Mutating a nanobody against ketosteroid isomerase

The target is ketosteroid isomerase from Oscillatoriophycideae.

Target sequence: MSPTEIEQLLIQYYHQVATLNPENWLQTFAEDALVYDPVGKPPLNVQQDAHKFFEILSKFYDKLDVTPEKIFVAGHAAAVNWKMNVVTKNGRTAEAEGIAIIEFNEAGKIQKLQSYWDEAAMKAKLMG

Starting nanobody, numbered sequentially along the chain: QVQLVESGGGSVQAGGSLRLSCAASGSDDLIFEMGWYRQAPGKQRELVAAIDYFGVTDYADFVKGRFTISRDNAKNTVYLQMNSLKPEDTAVYYCKASGISPGPSGGYKPYWGQGTQVTVSS

Here is the predicted structure of the unmutated complex.
Amino acid sequence: MSPTEIEQLLIQYYHQVATLNPENWLQTFAEDALVYDPVGKPPLNVQQDAHKFFEILSKFYDKLDVTPEKIFVAGHAAAVNWKMNVVTKNGRTAEAEGIAIIEFNEAGKIQKLQSYWDEAAMKAKLMG
Amino acid sequence: QVQLVESGGGSVQAGGSLRLSCAASGSDDLIFEMGWYRQAPGKQRELVAAIDYFGVTDYADFVKGRFTISRDNAKNTVYLQMNSLKPEDTAVYYCKASGISPGPSGGYKPYWGQGTQVTVSS
């Protein structure tokens, strides 16, 4: 994939999260992709759990805004600075920012995603 | 790692009551939904009742009016008050908790208890 194709894929990736679209979101991943969000926790099984995850997000959030602020492509990988702004159904708000390191396979699918961010801080704002 | 500890099962005569409880411990996950499923011998596991973090409930049709689910968010504990029990309610009752990561690639992690036997005799 060209750097431009990788950038377009990643713009669409975060758009599919923001619009709660598990089918198109899943198409970006290899079947055996390893997803760490955040890094430090066991990997997620996105192939098994995506529909349920997005269903729960739709019940939890009134607003979900996720944007890739900057995308840097190098070789078969990219680094993304993402920002997220949410409002829960009971009116709580939270902001989060992180860095995702994303590795692609030769078929142009995400093979590994590692997201670095302070999940605990966000959860505290949402549950408080 | 979330661990679910169930209690309150046992044997009761038809028309009796039982109260199940389930506490989620060891959690650094956001536990959005908790609930109860049951499985009788030779049958598939089926939803009994669920309640989310905001108090929204979902009851199976067969439960209507007999069981009440409630939740204490501070304790991450769910309760099922079972009244007017029938022999057909005999099953293993499983607690389920749905953990989520709120991140943009986030995840869903279902946690299950080991089950507690409910036996309703005629």
């Amino acid at each position: 994939m060209s750097p431009t194709e990788i950038e377009q894929l990643l713009i669409q990736y975060y758009h599919q999260v923001a619009t709660l679209n598990p089918e198109n979101w899943l198409q970006t991943f290899a079947e055996d992709a390893l997803v760490y969000d955040p890094v430090g926790k066991p990997p997620l099984n996105v192939q098994q759990d995506a529909h349920k995850f997005f269903e729960i997000l739709s019940k939890f959030y009134d607003k979900l805004d996720v944007t890739p602020e900057k995308i840097f492509v190098a070789g078969h990988a990219a680094a993304v600075n993402w920002k997220m702004n949410v409002v829960t159904k009971n009116g709580r708000t939270a902001e989060a920012e992180g860095i995702a390191i994303i590795e692609f396979n030769e078929a142009g699918k995400i093979q590994k995603l590692q997201s670095y961010w302070d999940e605990a801080a966000m959860k505290a704002k949402l549950m408080g | 790692q979330v661990q679910l500890v169930e209690s309150g099962g046992g044997s009761v005569q038809a028309g009796g009551s039982l109260r199940l409880s389930c506490a989620a411990s060891g959690s650094d996950d956001l536990i959005f939904e908790m609930g109860w499923y049951r499985q009788a011998p030779g049958k598939q596991r089926e939803l009994v009742a669920a309640i989310d973090y905001f108090g929204v409930t979902d009851y199976a049709d067969f439960v209507k009016g007999r069981f009440t689910i409630s939740r204490d968010n501070a304790k991450n504990t769910v309760y099922l008050q079972m009244n007017s029990l029938k022999p057909e309610d005999t099953a293993v009752y499983y607690c389920k908790a749905s953990g989520i990561s709120p991140g943009p690639s986030g995840g869903y992690k279902p946690y299950w208890g080991q089950g507690t036997q409910v036996t309703v005799s005629s």

All structures and binding effects here come from computation, not measurement.

The first variant combines L30I, P102R, S105Y and Y108W. The binder's Leu30 rests on target Phe60 and Met127, and its Pro102 on Glu119, Met122 and Lys123. Its Ser105 hydrogen-bonds to target Tyr13 and Asp37, while its Tyr108 lies against Asp49, Lys52, Phe53 and Ile56. Following these mutations, predicted binding is greatly reduced. The binder shifts, Arg102 moves to target Pro42 and Leu44, and Tyr105 loses the serine's hydrogen bonds. The larger side chains probably do not fit the original arrangement.

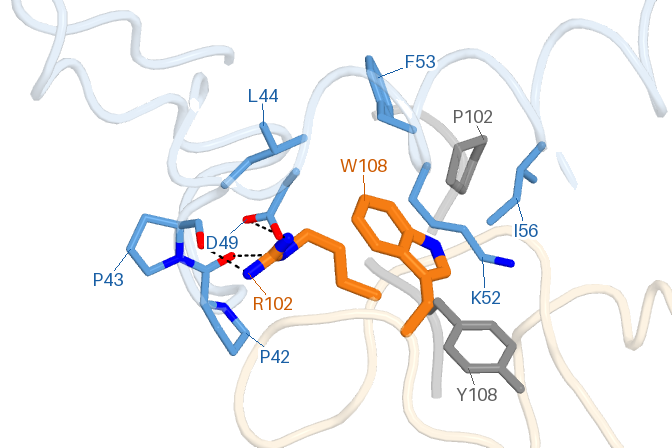
P102R and Y108W near target Pro42, Leu44 and Phe53, with the old binder overlaid on the new pose, old side chains gray, new ones orange and target residues blue. Only one of the repeated predictions is pictured each time, with dashes for its possible hydrogen bonds; some don't hold up in repeat predictions, and the text doesn't count them.

Next come F54Y, G106A and Y108K. The binder's Phe54 sits on target Phe60, Lys89 and Asn90, Gly106 makes a backbone hydrogen bond to target Asp37, and Tyr108 covers the helix around target Phe53. This variant is thought to be far less able to bind. Tyr54 adds hydrogen bonds and Ala106 keeps its own, but Lys108 gives up the ring's contacts and approaches the like-charged target Lys41, making it the likeliest cause.

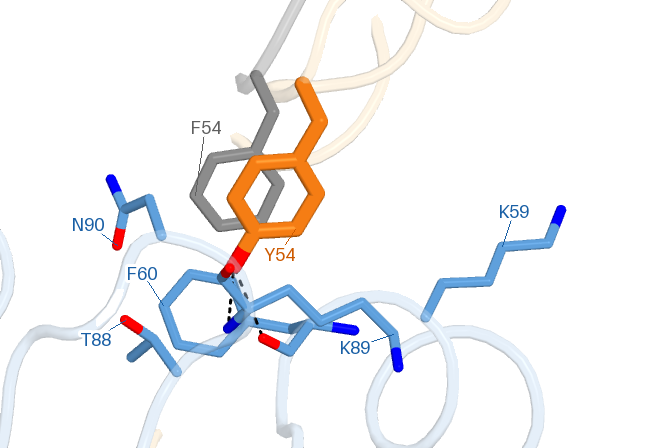
F54Y beside target Phe60, Lys89 and Asn90.

D29S, P104V, G106K and G107D alter the binder's Asp29, which forms a salt bridge with target Lys41, and Pro104, which nestles against target Tyr14, Trp82 and Met84. Gly106 bonds to target Asp37, and Gly107 grazes Leu44 and Phe53. The computed binding call is a large loss. No reliable pose emerges, so contacts cannot explain it, though two charged residues may be hard to fit where glycines were.

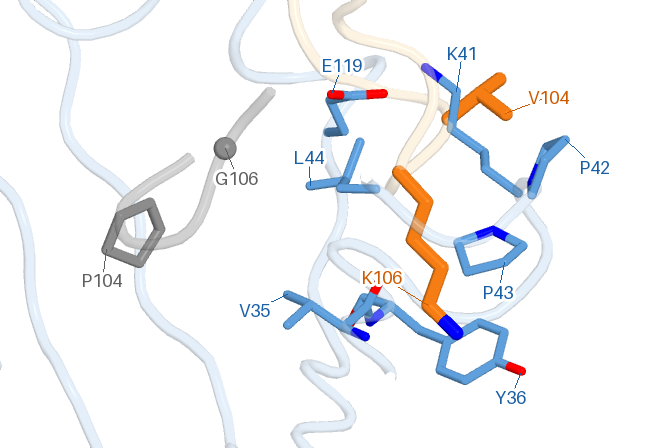
P104V and G106K overlaid on the earlier pose, near target Val35, Lys41 and Leu44.

F54S, P102I, P104L and G107R replace the binder's ring on target Phe60, its prolines against Met122 and Trp82, and its glycine near Leu44. The modelled complex binds about as tightly as the starting design, which remains the best so far. Ser54 loses steady contact and Arg107 nears target Lys41. However, Ile102 adds backbone hydrogen bonds to target Tyr61 and Glu119, and Leu104 reaches target Val17, Phe54 and Leu64. Gains and losses may cancel.

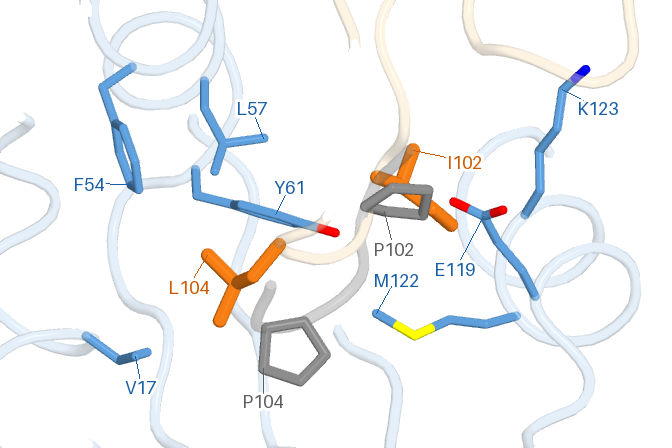
P104L and P102I among target Val17, Phe54, Tyr61 and Glu119.

Another variant pairs P104L with D29E and G107V, changing the proline against target Trp82, the salt bridge to Lys41 and the glycine near Phe53. There is reason to expect much weaker binding. The pose moves, Leu104 now lies on target Trp25 and Asp37, and neither Glu29 nor Val107 holds a steady contact. Where the leucine settles appears to depend on the accompanying mutations.

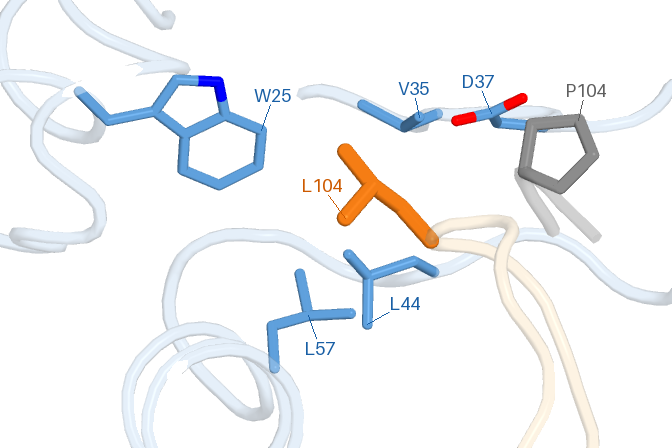
P104L near target Trp25 and Asp37, with the old binder overlaid on the new pose.

I100M, S101R and P102L change three neighbors in the binder's CDR3 loop. Ile100 touches target Ile56, Ser101 hydrogen-bonds to target Glu119, and Pro102 rests on Glu119, Met122 and Lys123. Following these mutations, predicted binding is enhanced, and all three are carried forward as the best design so far. Met100 spans target Ile56 and Phe60. Arg101 lies along target Lys41 and Leu44 and bonds to the Pro42 backbone, despite the lysine's like charge. Leu102 keeps the proline's contacts and adds a backbone hydrogen bond to target Glu119, plausibly through the amide hydrogen that proline lacks. Their separate contributions are unknown.

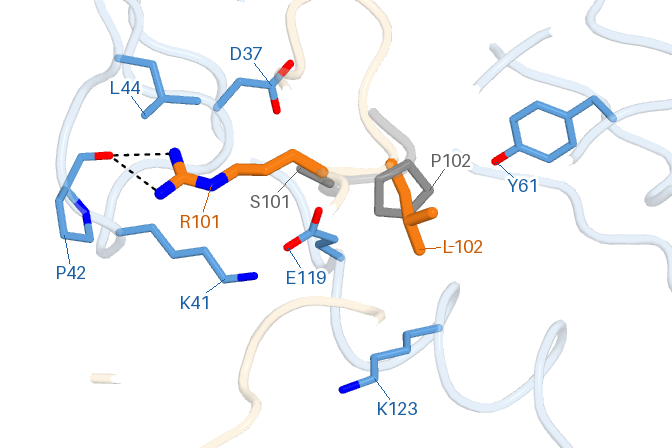
P102L and S101R beside target Lys41, Pro42, Leu44 and Glu119.

On this new background come Y53F, F54S, L102R and G106T. The binder's Tyr53 touches target Met127, Phe54 meets Phe60, Leu102 meets Met122, and Gly106 skims Trp25, Asp37 and Phe53. The variant is thought to bind much less well. It has no dependable pose, but arginine may be a poor substitute on the largely nonpolar surface that leucine covered.

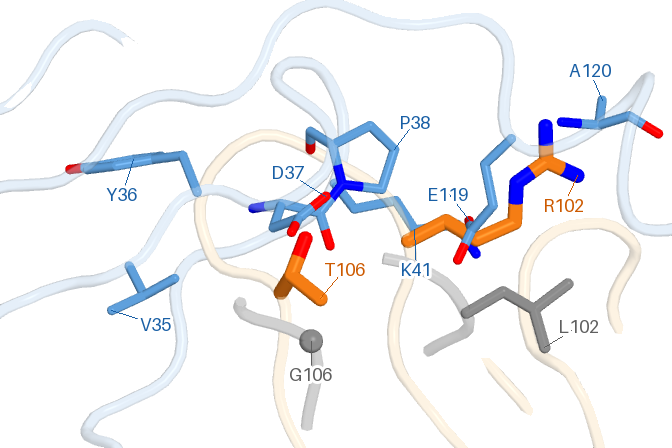
L102R and G106T overlaid on the earlier pose, near target Asp37, Lys41 and Glu119.

S27D, F54Q, S98G and L102E replace two binder serines that brush target Lys123 and Ile56, along with the side chains against target Phe60 and Met122. The predicted call is a large loss. The model cannot place the binder with confidence. Glu102 might be repelled by target Glu119, although four simultaneous changes leave the cause open.

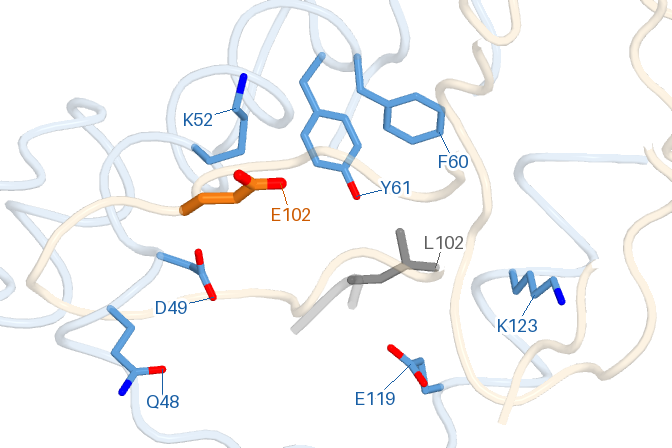
L102E overlaid on the earlier pose, near target Tyr61, Glu119 and Lys123.

Next are L30A, F32Q, Y53E and G103P. The binder's Leu30, Phe32 and Tyr53 together cover target Ile56, Lys59, Phe60 and Met127, while Gly103 passes lightly by target Asp37 and Trp117. The complex is predicted to bind far less tightly than the best design so far. No trustworthy pose is found. Stripping three hydrophobic contacts is probably costly, and proline may also constrain the loop.

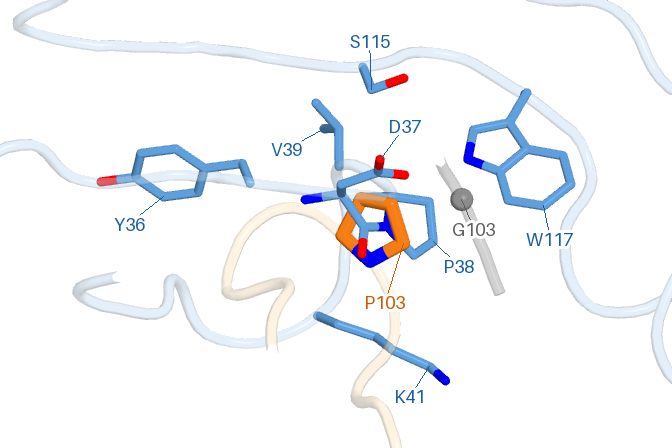
G103P overlaid on the earlier pose, near target Asp37, Pro38 and Trp117.

S27A, L30M and F54Y change the binder's serine near target Lys123 and two of its residues on target Phe60. Binding is expected to be neither clearly stronger nor weaker, so the variant is not kept. Met30 preserves the leucine's contacts, Ala27 makes a backbone hydrogen bond to target Lys123, and Tyr54 bonds to the backbones of target Phe60 and Lys89. These bonds may merely replace bonds to water.

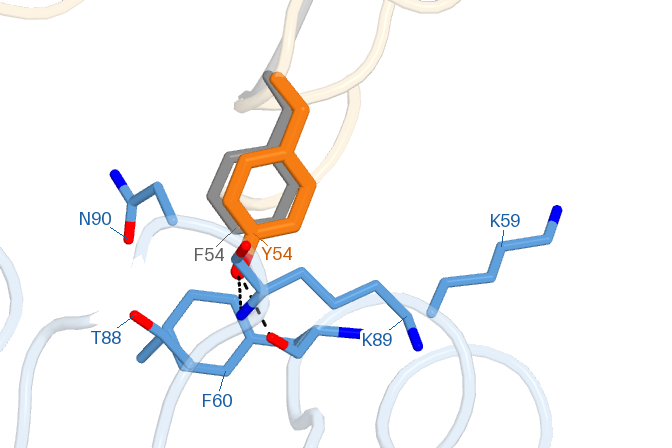
F54Y with target Lys59, Phe60, Lys89 and Asn90.

D29E, F54S, S98N and L102V alter the binder's salt bridge to target Lys41, its ring on Phe60, its light touch on Ile56 and its leucine against Met122. Following these mutations, modelled binding is reduced. Val102 keeps the backbone bond to target Glu119 and still meets Met122, but Glu29 loses the salt bridge and Ser54 hardly reaches the target. F54S appeared earlier without a net loss, so it may not be enough to explain this one.

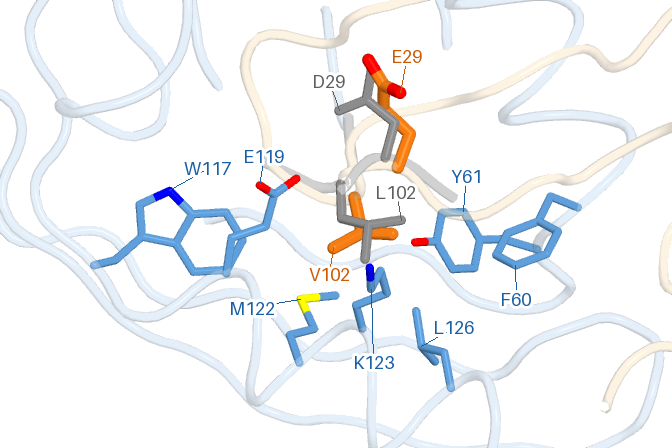
L102V and D29E near target Glu119, Met122, Lys123 and Leu126.

Then come L30I, M100V, S105L and Y108W. The binder's Leu30 and Met100 both touch target Phe60, Ser105 bonds to Tyr13 and Asp37, and Tyr108 covers Phe53 and its neighbors. This variant is thought to be much less able to bind. Leu105 finds nonpolar partners, including target Trp25 and Val35, but cannot hydrogen-bond to Tyr13. Val100 falls short of target Phe60, and Trp108 loses target Phe53. Added bulk seemingly does not compensate for these specific contacts.

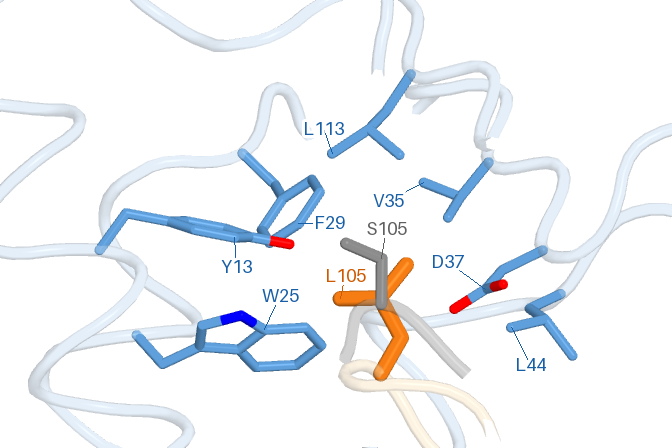
S105L among target Tyr13, Trp25, Val35 and Asp37.

L30V, P104M and Y108R replace the binder's leucine on target Phe60, its proline against Tyr14, Val66, Trp82 and Met84, and its tyrosine on Phe53. The computed call is a large loss. Met104 stays in much the same pocket, but Val30 leaves target Phe60. Arg108 gains a salt bridge with target Asp49 while losing Phe53 and approaching Lys52. Ring packing may matter more here than an ion pair.

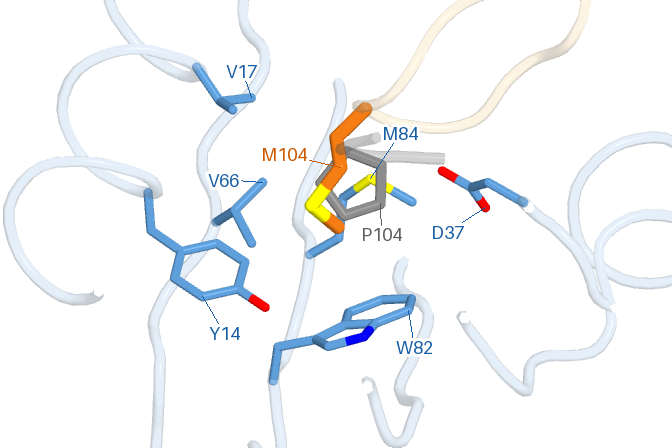
P104M among target Tyr14, Val17, Val66 and Trp82.

Y53F, R101F, P104N and G107L change the binder's tyrosine on target Met127, its arginine along Lys41 and Leu44, its proline against Trp82 and its glycine near Phe53. The modelled complex binds far less tightly than the best design so far. Phe101 makes only glancing contacts, Asn104 moves to target Asp37 and Lys41, and Ser105 loses its bond to target Tyr13. A polar residue may be ill suited to the proline's hydrophobic pocket.

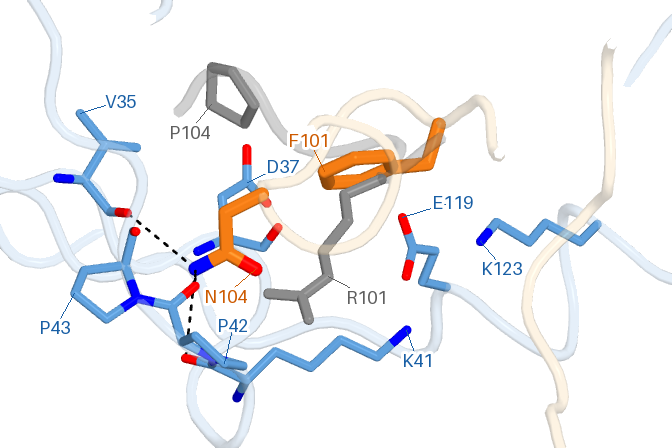
P104N and R101F near target Asp37, Lys41 and Pro42, with the old binder overlaid on the new pose.

Next are F54L, S98I, G99T and P110D. The binder's Phe54 rests on target Phe60, Lys89 and Asn90, Ser98 grazes target Ile56, and Gly99 and Pro110 have no steady partners. There is reason to expect stronger binding, and all four are carried forward. Leu54 keeps the ring's partners, while the other three make little or no contact. Elsewhere, Leu102 gains a backbone bond to target Tyr61, Ser105 gains a bond to Asp37, and Pro104 moves from Tyr14, Val66 and Trp82 to Val17. The contacts offer no clear explanation, though CDR3 may be shaped more favorably.

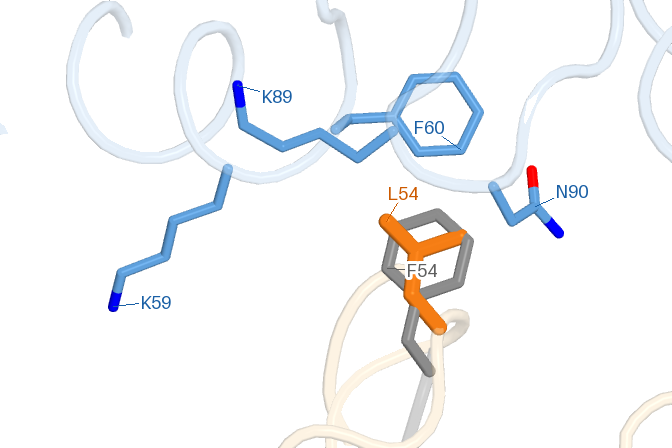
F54L beside target Phe60, Lys89 and Asn90.

L102A, G106E and Y108E are made on that design. The binder's Leu102 touches target Phe60, Glu119, Met122 and Lys123, Gly106 skims Asp37, and Tyr108 bonds to Asp49 while covering Phe53 and Ile56. Following these mutations, predicted binding is sharply reduced. No convincing pose remains. Likely reasons are the removal of two large contact surfaces and the arrival of glutamates near target Asp37 and Asp49.

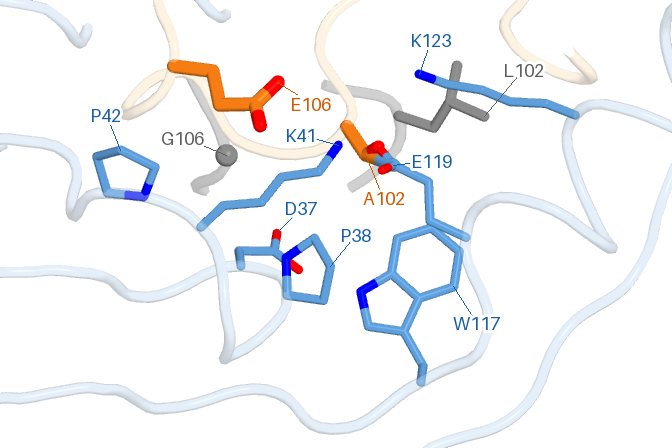
L102A and G106E overlaid on the earlier pose, near target Asp37, Trp117 and Glu119.

The best design overall carries F54L, S98I, G99T, I100M, S101R, P102L and P110D. It has a confidently modelled interface and is predicted to bind far better than the starting nanobody.

Final sequence: QVQLVESGGGSVQAGGSLRLSCAASGSDDLIFEMGWYRQAPGKQRELVAAIDYLGVTDYADFVKGRFTISRDNAKNTVYLQMNSLKPEDTAVYYCKAITMRLGPSGGYKDYWGQGTQVTVSS

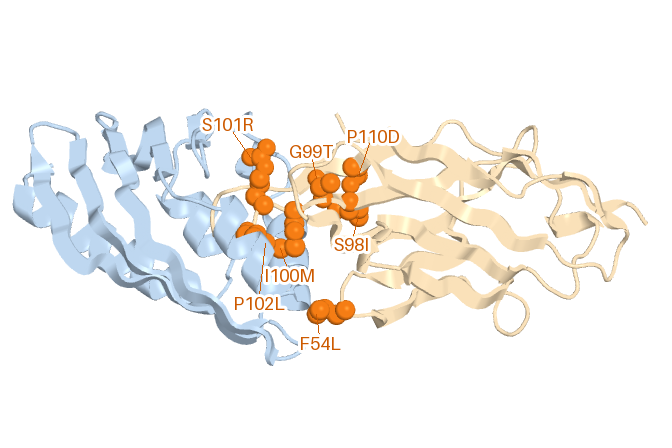
The final complex, with the target pale blue, the binder pale orange and the side chains that differ from the start as orange spheres.

For this target, the predictions favor hydrophobic cover over its Ile56, Phe60 and Met127, supplied by the binder's Leu30, Phe32, Tyr53, Leu54 and Met100. They favor an aliphatic residue such as leucine at binder position 102, with a backbone free to bond to target Glu119, and a nonpolar residue at 104. The binder's Arg101 fits along target Lys41 and Leu44, Asp29 pairs with Lys41, the small polar Ser105 bonds to Asp37, and Tyr108 covers Phe53 and Ile56.

The predictions disfavor charge at binder position 102, bulk at 105, and replacing Asp29, Gly106 or Tyr108. Every variant with such a change is predicted to bind less well, but each carries several mutations, so these are patterns and not isolated effects.